Scientist: What surface of Ferredoxin-2 does this nanobody cover? Here are the sequences.

Target: MTYVVTDNCIACKYTDCVEVCPVDCFYEGENTLVIHPDECIDCGVCEPECPADAIRPDTEPGMEDWVEFNRTYASQWPVITIKKDPMPDHKKYDGETGKREKYFSPNPGTGD

Starting nanobody: QVQLVESGGGLVQAGGSLRLSCAASGSIDSILLTGWYRQAPGKERELVAAILSSTGYTYYADSVKGRFTISRDNAKNTVYLQMNSLKPEDTAVYYCAAKVRGRRDRYWGQGTQVTVSS

Co-folded model of the target and the binder:
């Protein structure tokens, strides 16, 4: 059981969530975040912190693909534990759908 | 810049209750999450309950759900752990910890011993 970062984070990357994670299981991409599903303790404290409602429980229907997306990049990207400024154009992309196919970057972020 | 002081631990019979207190001082407005952890001898430290400063959202580990309650008194800058229906397996040192804005590492209290006799 885990939480996962989904489409709404892409191109926004608000990062409010990372500072409340009690196990520090967030990993930073160039334009999004992921949760390491095997490190997450399913506590849910991060979900209300996301302004974009990007963090969802894996028990929500249709999340299996997002779980594997998060797992794939959590093994490649650096850990992030401190909030950063959002992506420069976050307001343009906040609320847009289908961002994984349009804008997702597989490149790592800078992390802590 | 945050100091945490725990109190309220002790020896109690199984089925009894204790209330732990975690008093915070210093840069308390920067606290984002306060958690209670416990560590039994020979075991890793585990999170048992947490409370989010922004919304008051609470988390409980499955082993303590329905028995433990975390709460916050903003006037006293104190977080409480009410522990009811205590069991011998709850015996541990209990630590309060705070995640603080802009800091990677948590601030920890000194720990308080809880011993539940059968």
């Amino acid at each position: 059981m885990t939480y996962v970062v989904t489409d709404n984070c892409i191109a926004c990357k608000y990062t409010d969530c990372v500072e409340v994670c009690p196990v520090d299981c967030f990993y930073e991409g160039e334009n999004t975040l992921v949760i390491h599903p095997d490190e997450c303790i399913d506590c849910g404290v991060c979900e209300p912190e996301c302004p974009a409602d990007a963090i969802r429980p894996d028990t929500e229907p249709g999340m299996e693909d997002w779980v594997e997306f998060n797992r794939t990049y959590a093994s490649q990207w650096p850990v992030i534990t401190i909030k950063k400024d959002p992506m420069p154009d976050h307001k343009k992309y906040d609320g847009e759908t289908g961002k994984r196919e349009k804008y997702f970057s597989p490149n790592p972020g800078t992390g802590d | 810049q945050v100091q945490l002081v725990e109190s309220g631990g002790g020896l109690v019979q199984a089925g009894g209750s204790l209330r732990l207190s975690c008093a915070a001082s210093g840069s308390i407005d920067s606290i984002l999450l306060t958690g209670w952890y416990r560590q039994a001898p020979g075991k890793e430290r585990e999170l048992v309950a947490a409370i989010l400063s922004s919304t008051g959202y609470t988390y409980y580990a499955d082993s303590v759900k329905g028995r433990f309650t975390i709460s916050r008194d903003n006037a006293k800058n104190t977080v409480y752990l009410q522990m009811n229906s205590l069991k011998p397996e709850d015996t541990a040192v209990y630590y309060c910890a705070a995640k603080v804005r802009g800091r990677r590492d948590r601030y920890w209290g000194q720990g308080t011993q809880v011993t539940v006799s059968s």

Colleague: It covers a patch of loops and adjoining helices where valines, prolines and cysteines lie among acidic side chains. The structures and binding effects are all computed rather than measured, so they may be mistaken. With each chain numbered sequentially, not by an antibody scheme, the binder's CDR2 lies over target V20, C43 to V45 and E49, while its CDR3 meets the target stretch from E19 to D24.

Scientist: What does T to V at position 55 of the binder do?

Colleague: It gives a large predicted gain and becomes the working design. The CDR2 threonine only grazes target E49, whereas valine rests against target P48. Replacing a hydroxyl with a methyl keeps the branched shape and probably suits the nonpolar proline ring better.

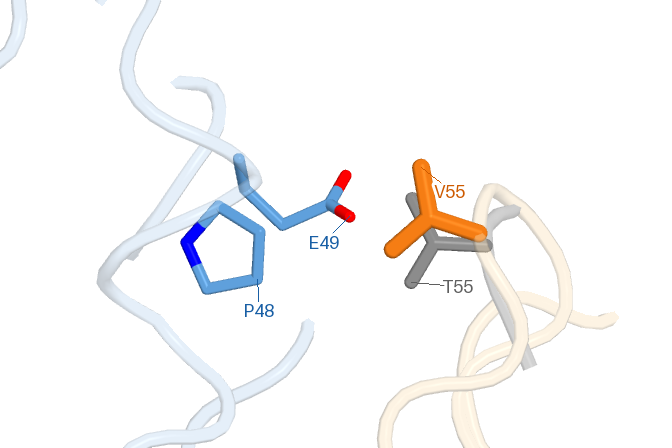
T to V at position 55 beside target P48 and E49, with the old side chain gray, the new one orange and target residues blue. Here and below, any dashes link polar atoms that lie close in one sampled model; the description keeps to bonds found in a majority of the models.

Scientist: And next door, S to D at position 54?

Colleague: Predicted binding is weaker, so the mutation is dropped. Serine hydrogen bonds to target E49. Aspartate instead puts a negative charge near that glutamate, and the two probably repel.

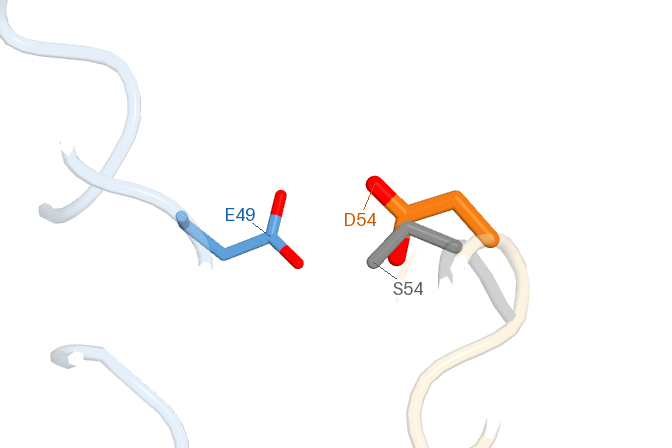
S to D at position 54, with target E49.

Scientist: What about S to R at position 54?

Colleague: That design is expected to be a stronger binder, and R54 joins V55 in the working design. In place of serine's hydrogen bond, arginine forms a salt bridge with target E49, and it also hydrogen bonds to the backbone of target P48. Taken with the aspartate result, this suggests that the site rewards a complementary charge.

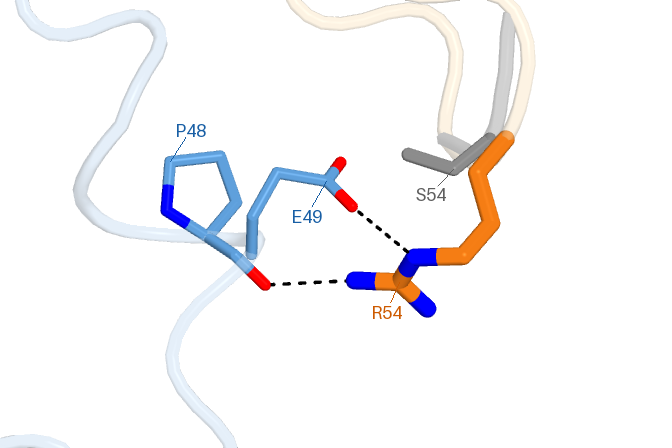
S to R at position 54, with target P48 and E49.

Scientist: How does R to A at position 54 fare?

Colleague: It is predicted to weaken binding greatly, so arginine stays. Alanine has neither the charge for target E49 nor the reach for the P48 backbone, and it makes no lasting contact. Binder V55 and Y57 also come away from target P48. New contacts elsewhere, including a salt bridge from binder R106 to target D24, apparently do not compensate.

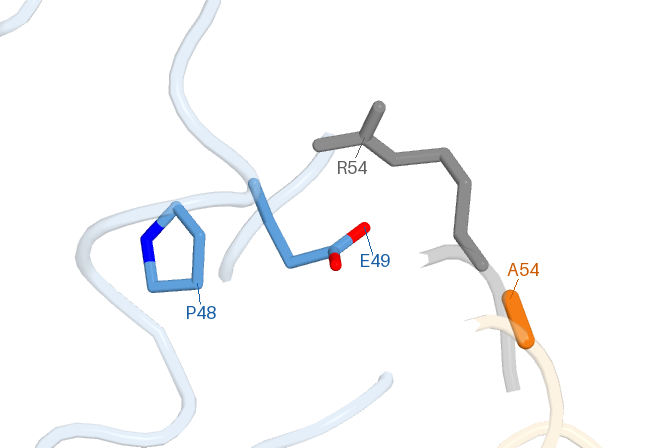
R to A at position 54, with target P48 and E49.

Scientist: In CDR3, what happens with K to H at position 99?

Colleague: There is a large predicted loss, and the working design is unchanged. Lysine lies along target E19, V20 and C21, hydrogen bonds to the C21 backbone and forms a salt bridge with D24. The histidine design has no reliable placement on the target, so its contacts cannot be read. A shorter, mostly uncharged ring is plausibly a poor substitute near that aspartate.

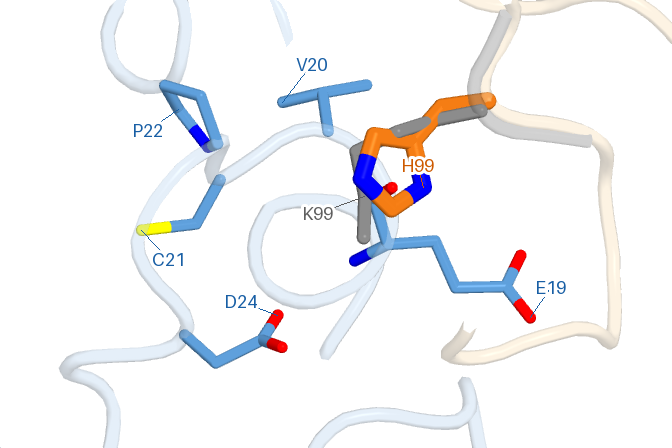
K to H at position 99, overlaid on the earlier design's pose, with target E19 to P22 and D24.

Scientist: Back in CDR2, what about L to A at position 52?

Colleague: The mutation is predicted to be strongly deleterious and is not kept. Leucine spans target V20, V45 and E49, while alanine just brushes V45. Binder R54 and Y57 also lose their hydrogen bonds to the target backbone, which suggests that leucine both fills space and helps seat the loop.

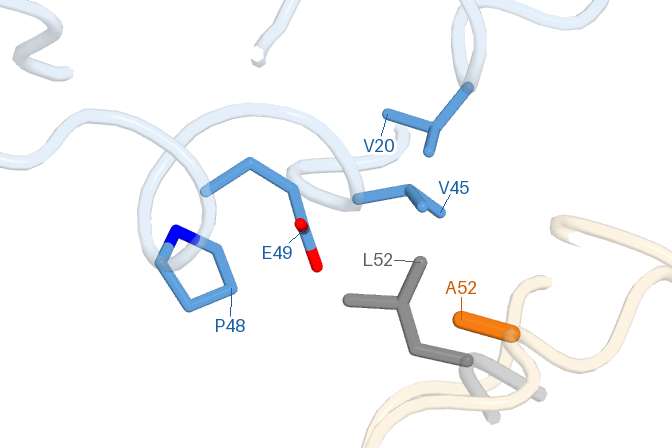
L to A at position 52, with target V20, V45, P48 and E49.

Scientist: And L to V at position 52?

Colleague: Predicted binding is much weaker, so leucine remains. Valine keeps the contact with target V45 but misses V20 and E49, and binder V55 parts from target P48. Being hydrophobic seems insufficient when the side chain is a carbon shorter.

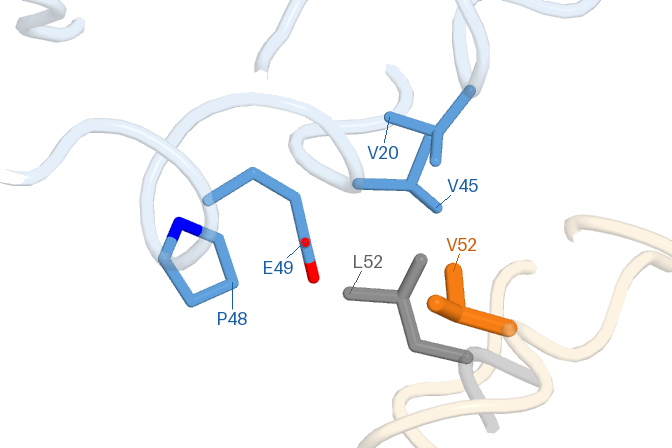
L to V at position 52, with target V20, V45, P48 and E49.

Scientist: What does R to G at position 54 give?

Colleague: A large predicted loss, leaving the working design as it is. With no side chain, glycine gives up the salt bridge to target E49 and the hydrogen bond to the P48 backbone. As with alanine, binder L52 loses target E49 and binder V55 loses target P48, so arginine may also help hold its neighbors in place.

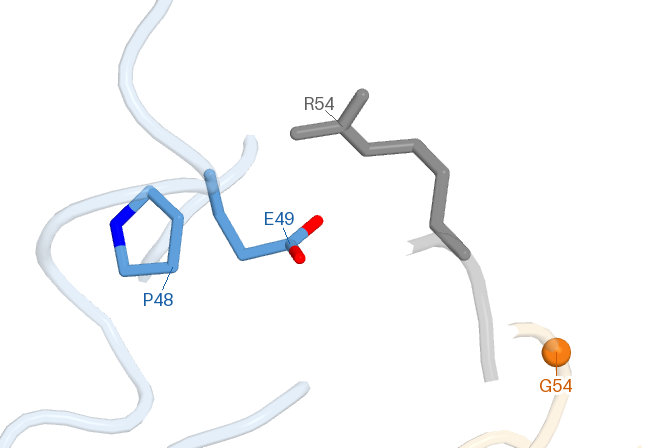
R to G at position 54, with target P48 and E49.

Scientist: How about R to H at position 106, in CDR3?

Colleague: That design is expected to be a weaker binder and is set aside. Arginine hydrogen bonds to the backbone of target P22, whereas histidine leans against that residue. Binder K99 meanwhile loses its packing with target E19 and V20 and its bond to the C21 backbone, so part of the cost may be indirect.

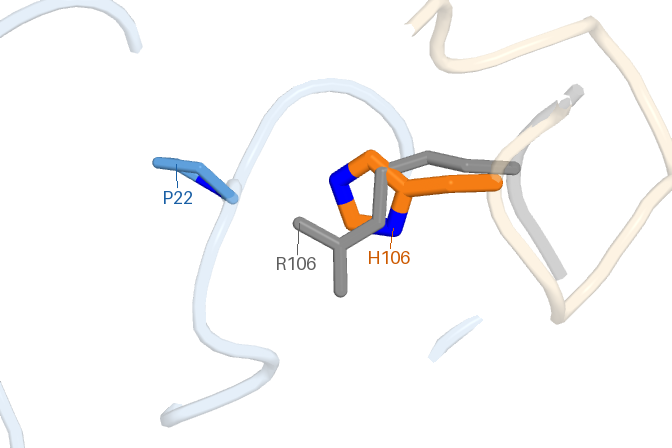
R to H at position 106, with target P22.

Scientist: What follows from K to I at position 99?

Colleague: It is predicted to weaken binding sharply, and lysine is retained. Isoleucine touches target V20 and P22 but cannot form lysine's salt bridge with D24 or its hydrogen bond to C21. The nanobody shifts, with binder L32, L47 and L52 losing target E19, P22 and V20, respectively. The charged tip may help set the binder's position.

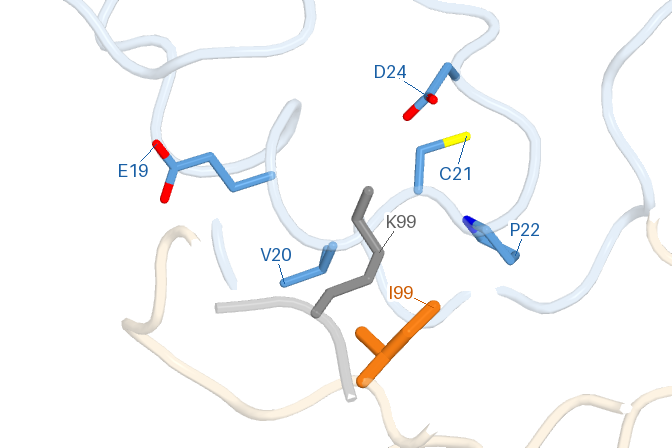
K to I at position 99, with target E19 to P22 and D24.

Scientist: And K to L at position 99?

Colleague: This is a large predicted loss too, and it is not carried forward. No dependable bound arrangement emerges, so there are no new contacts to compare. Leucine offers a hydrocarbon surface without lysine's amino group, and the result fits a need for positive charge facing target D24.

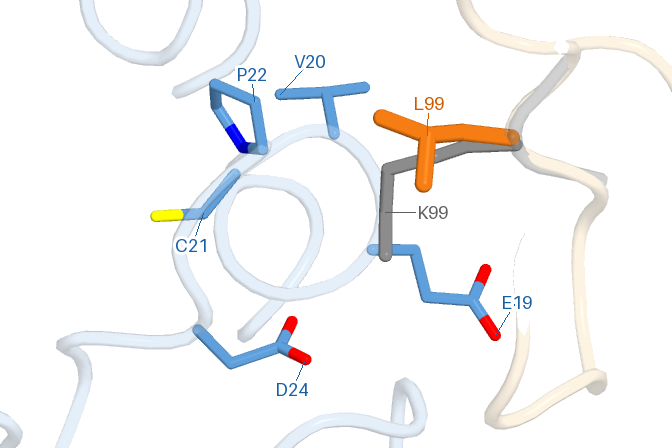
K to L at position 99, overlaid on the earlier design's pose, with target E19 to P22 and D24.

Scientist: Further along CDR3, what does G to P at position 102 do?

Colleague: It is predicted to be highly deleterious, so glycine stays. Glycine's backbone hydrogen bonds to target E19, while with proline the binder's placement is uncertain. Proline lacks a backbone amide hydrogen and restricts how a loop can bend, and either could matter here.

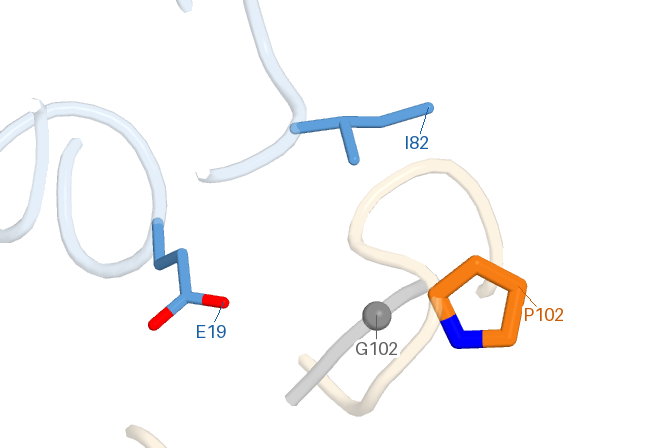
G to P at position 102, with target E19 and I82.

Scientist: What about R to P at position 106?

Colleague: Predicted binding is stronger, and the working design now carries P106 with R54 and V55. Arginine's hydrogen bond to the target P22 backbone disappears, and proline makes no persistent contact of its own. Binder L32 gains target V20, while binder K99 loses its packing with target E19 and C21. These contacts do not explain the gain. Proline might favor a useful loop shape, but that is conjecture.

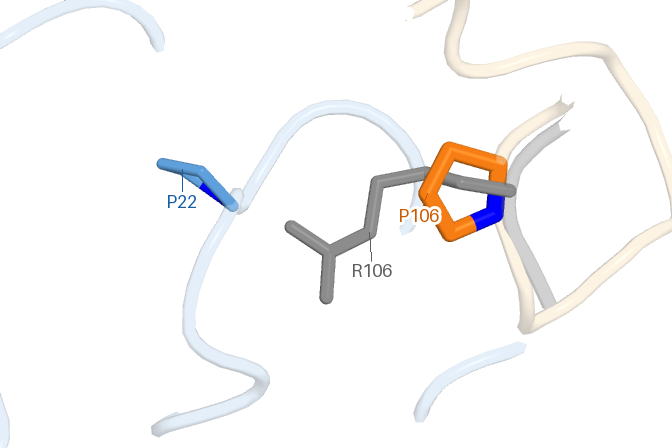
R to P at position 106, with target P22.

Scientist: How does Y to F at position 59, in CDR2, compare?

Colleague: It is predicted to be about neutral, and the working design keeps tyrosine. Either ring sits against target C43, so the hydroxyl seems to add little. Binder K99 loses contact with target V20 at no evident cost.

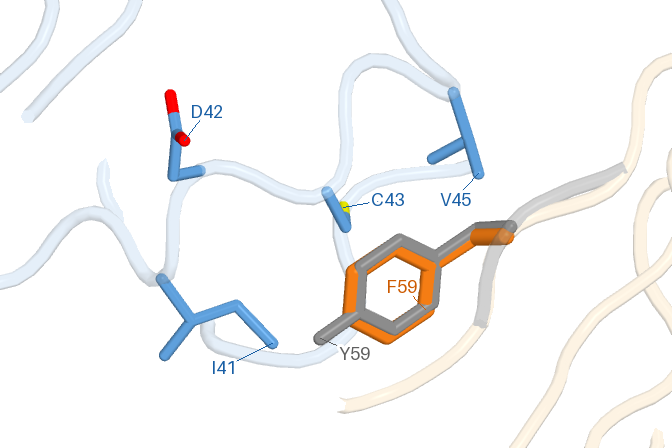
Y to F at position 59, with target I41, D42, C43 and V45.

Scientist: And K to R at position 99?

Colleague: That is a predicted loss, so lysine stays. In the working design, lysine touches target V20 and pairs with D24. Arginine does both, and adds packing with C21 and hydrogen bonds to the E19 and C21 backbones. The contacts leave the loss unexplained, showing that a busier interface need not be a better one.

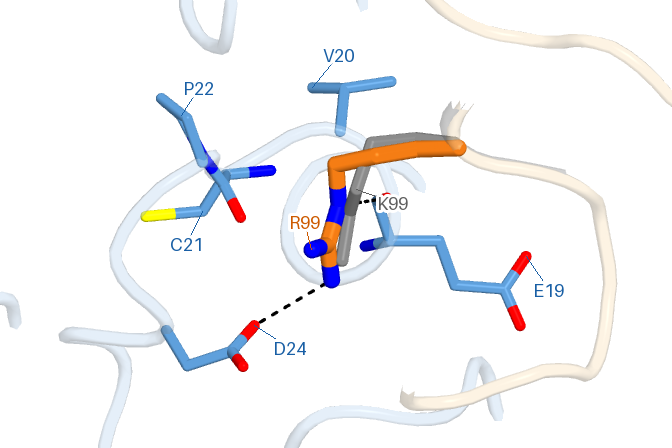
K to R at position 99, with target E19 to P22 and D24.

Scientist: What happens with L to I at position 52?

Colleague: The design is expected to be a much weaker binder and is dropped. Leucine now contacts target V20, V45, P48 and E49, but isoleucine keeps only V45 and E49. Binder L32 loses target V20 as well. Isoleucine has the same atoms but branches nearer the backbone, so shape probably matters. Like alanine and valine, it fails to reach target V20.

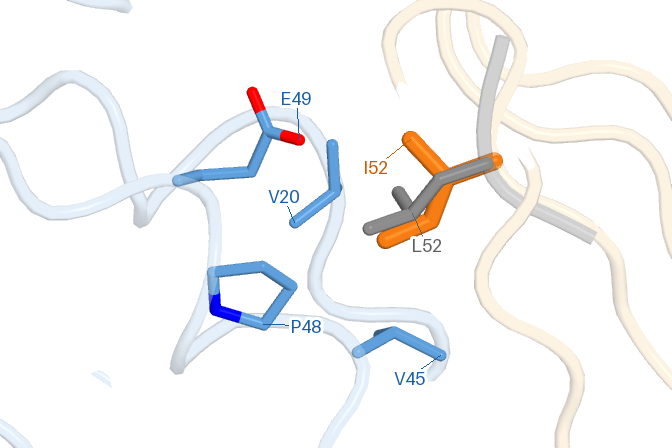
L to I at position 52, with target V20, V45, P48 and E49.

Scientist: What about G to V at position 102?

Colleague: It is predicted to weaken binding greatly, and glycine is kept. The backbone hydrogen bond to target E19 survives, although binder L32 comes off target V20. That bond alone therefore cannot account for glycine's advantage. Valine and proline together suggest that the loop needs glycine's small size or backbone freedom.

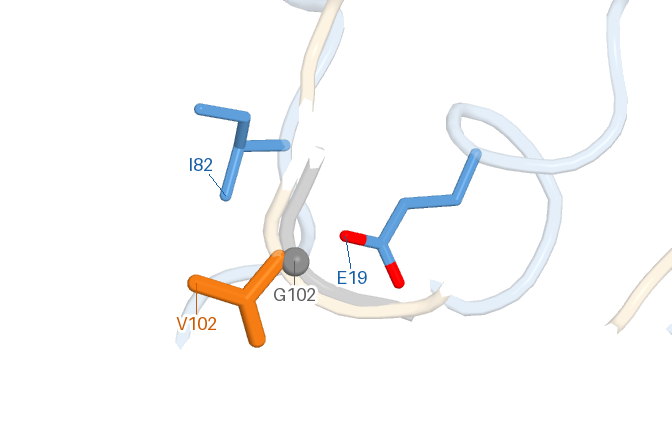
G to V at position 102, with target E19 and I82.

Scientist: How does V to T at position 55 fare?

Colleague: Predicted binding is far weaker, so valine remains. Threonine only skims target P48 and E49, where valine sits against P48, and binder L32 and K99 both lose target V20. The preference for the nonpolar side chain holds with R54 and P106 present.

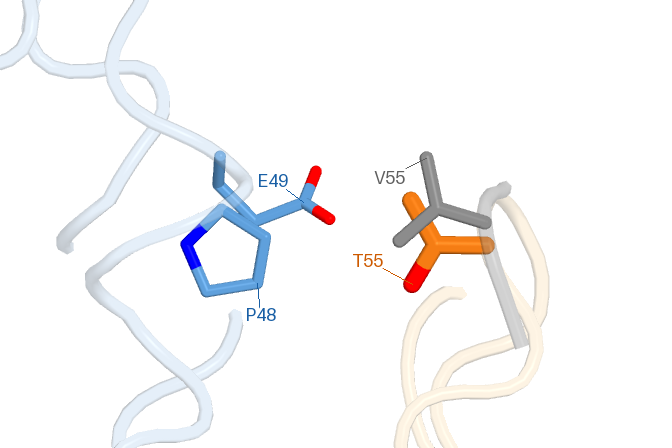
V to T at position 55, with target P48 and E49.

Scientist: And R to A at position 54 in this working design?

Colleague: It brings a large predicted loss, and arginine stays. Alanine forfeits the salt bridge with target E49 and the hydrogen bond to the P48 backbone, with no stable contact in return. This time the other contacts hold, which points more directly to arginine's own interactions.

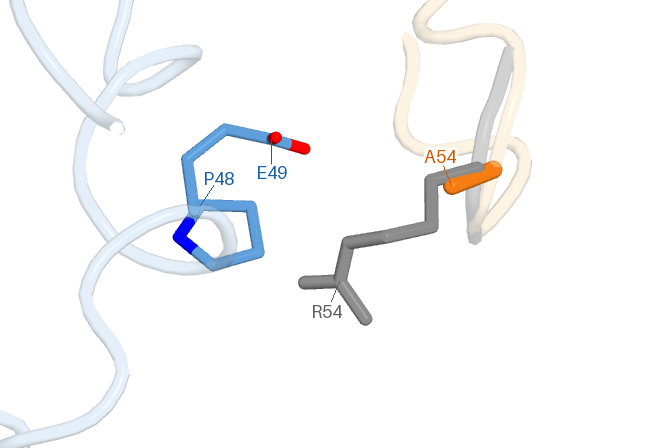
R to A at position 54, with target P48 and E49.

Scientist: Which design is best overall?

Colleague: The one combining S to R at position 54, T to V at position 55 and R to P at position 106. It is expected to be a much stronger binder than the starting nanobody, and its interface is modelled with confidence.

Final nanobody: QVQLVESGGGLVQAGGSLRLSCAASGSIDSILLTGWYRQAPGKERELVAAILSRVGYTYYADSVKGRFTISRDNAKNTVYLQMNSLKPEDTAVYYCAAKVRGRRDPYWGQGTQVTVSS

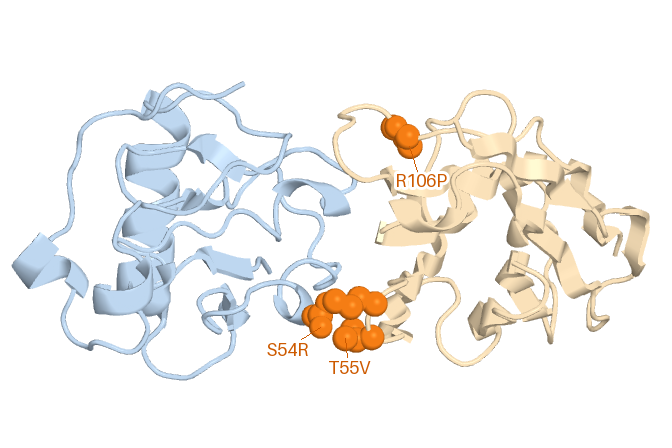
The whole final complex, with the target pale blue, the binder pale orange and the side chains that differ from the start as orange spheres.

Scientist: So what does this target want from a binder?

Colleague: In CDR2, the predictions favor leucine at position 52 to span target V20, V45, P48 and E49, arginine at 54 to engage target E49 and the P48 backbone, and nonpolar valine at 55 against target P48. Either tyrosine or phenylalanine serves at 59, against target C43. Binder L32, L33, L47 and Y57 also line the interface, but no mutation tests them.

In CDR3, they favor lysine at 99 facing target D24, glycine at 102 beside target E19, and proline at 106, though the reason for that proline is unclear. They argue against an acidic or tiny residue at 54, a shorter or differently branched one at 52, threonine at 55, valine or proline at 102, and histidine at 106. At 99, even arginine falls short of lysine, and giving up the positive charge is predicted to cost much more.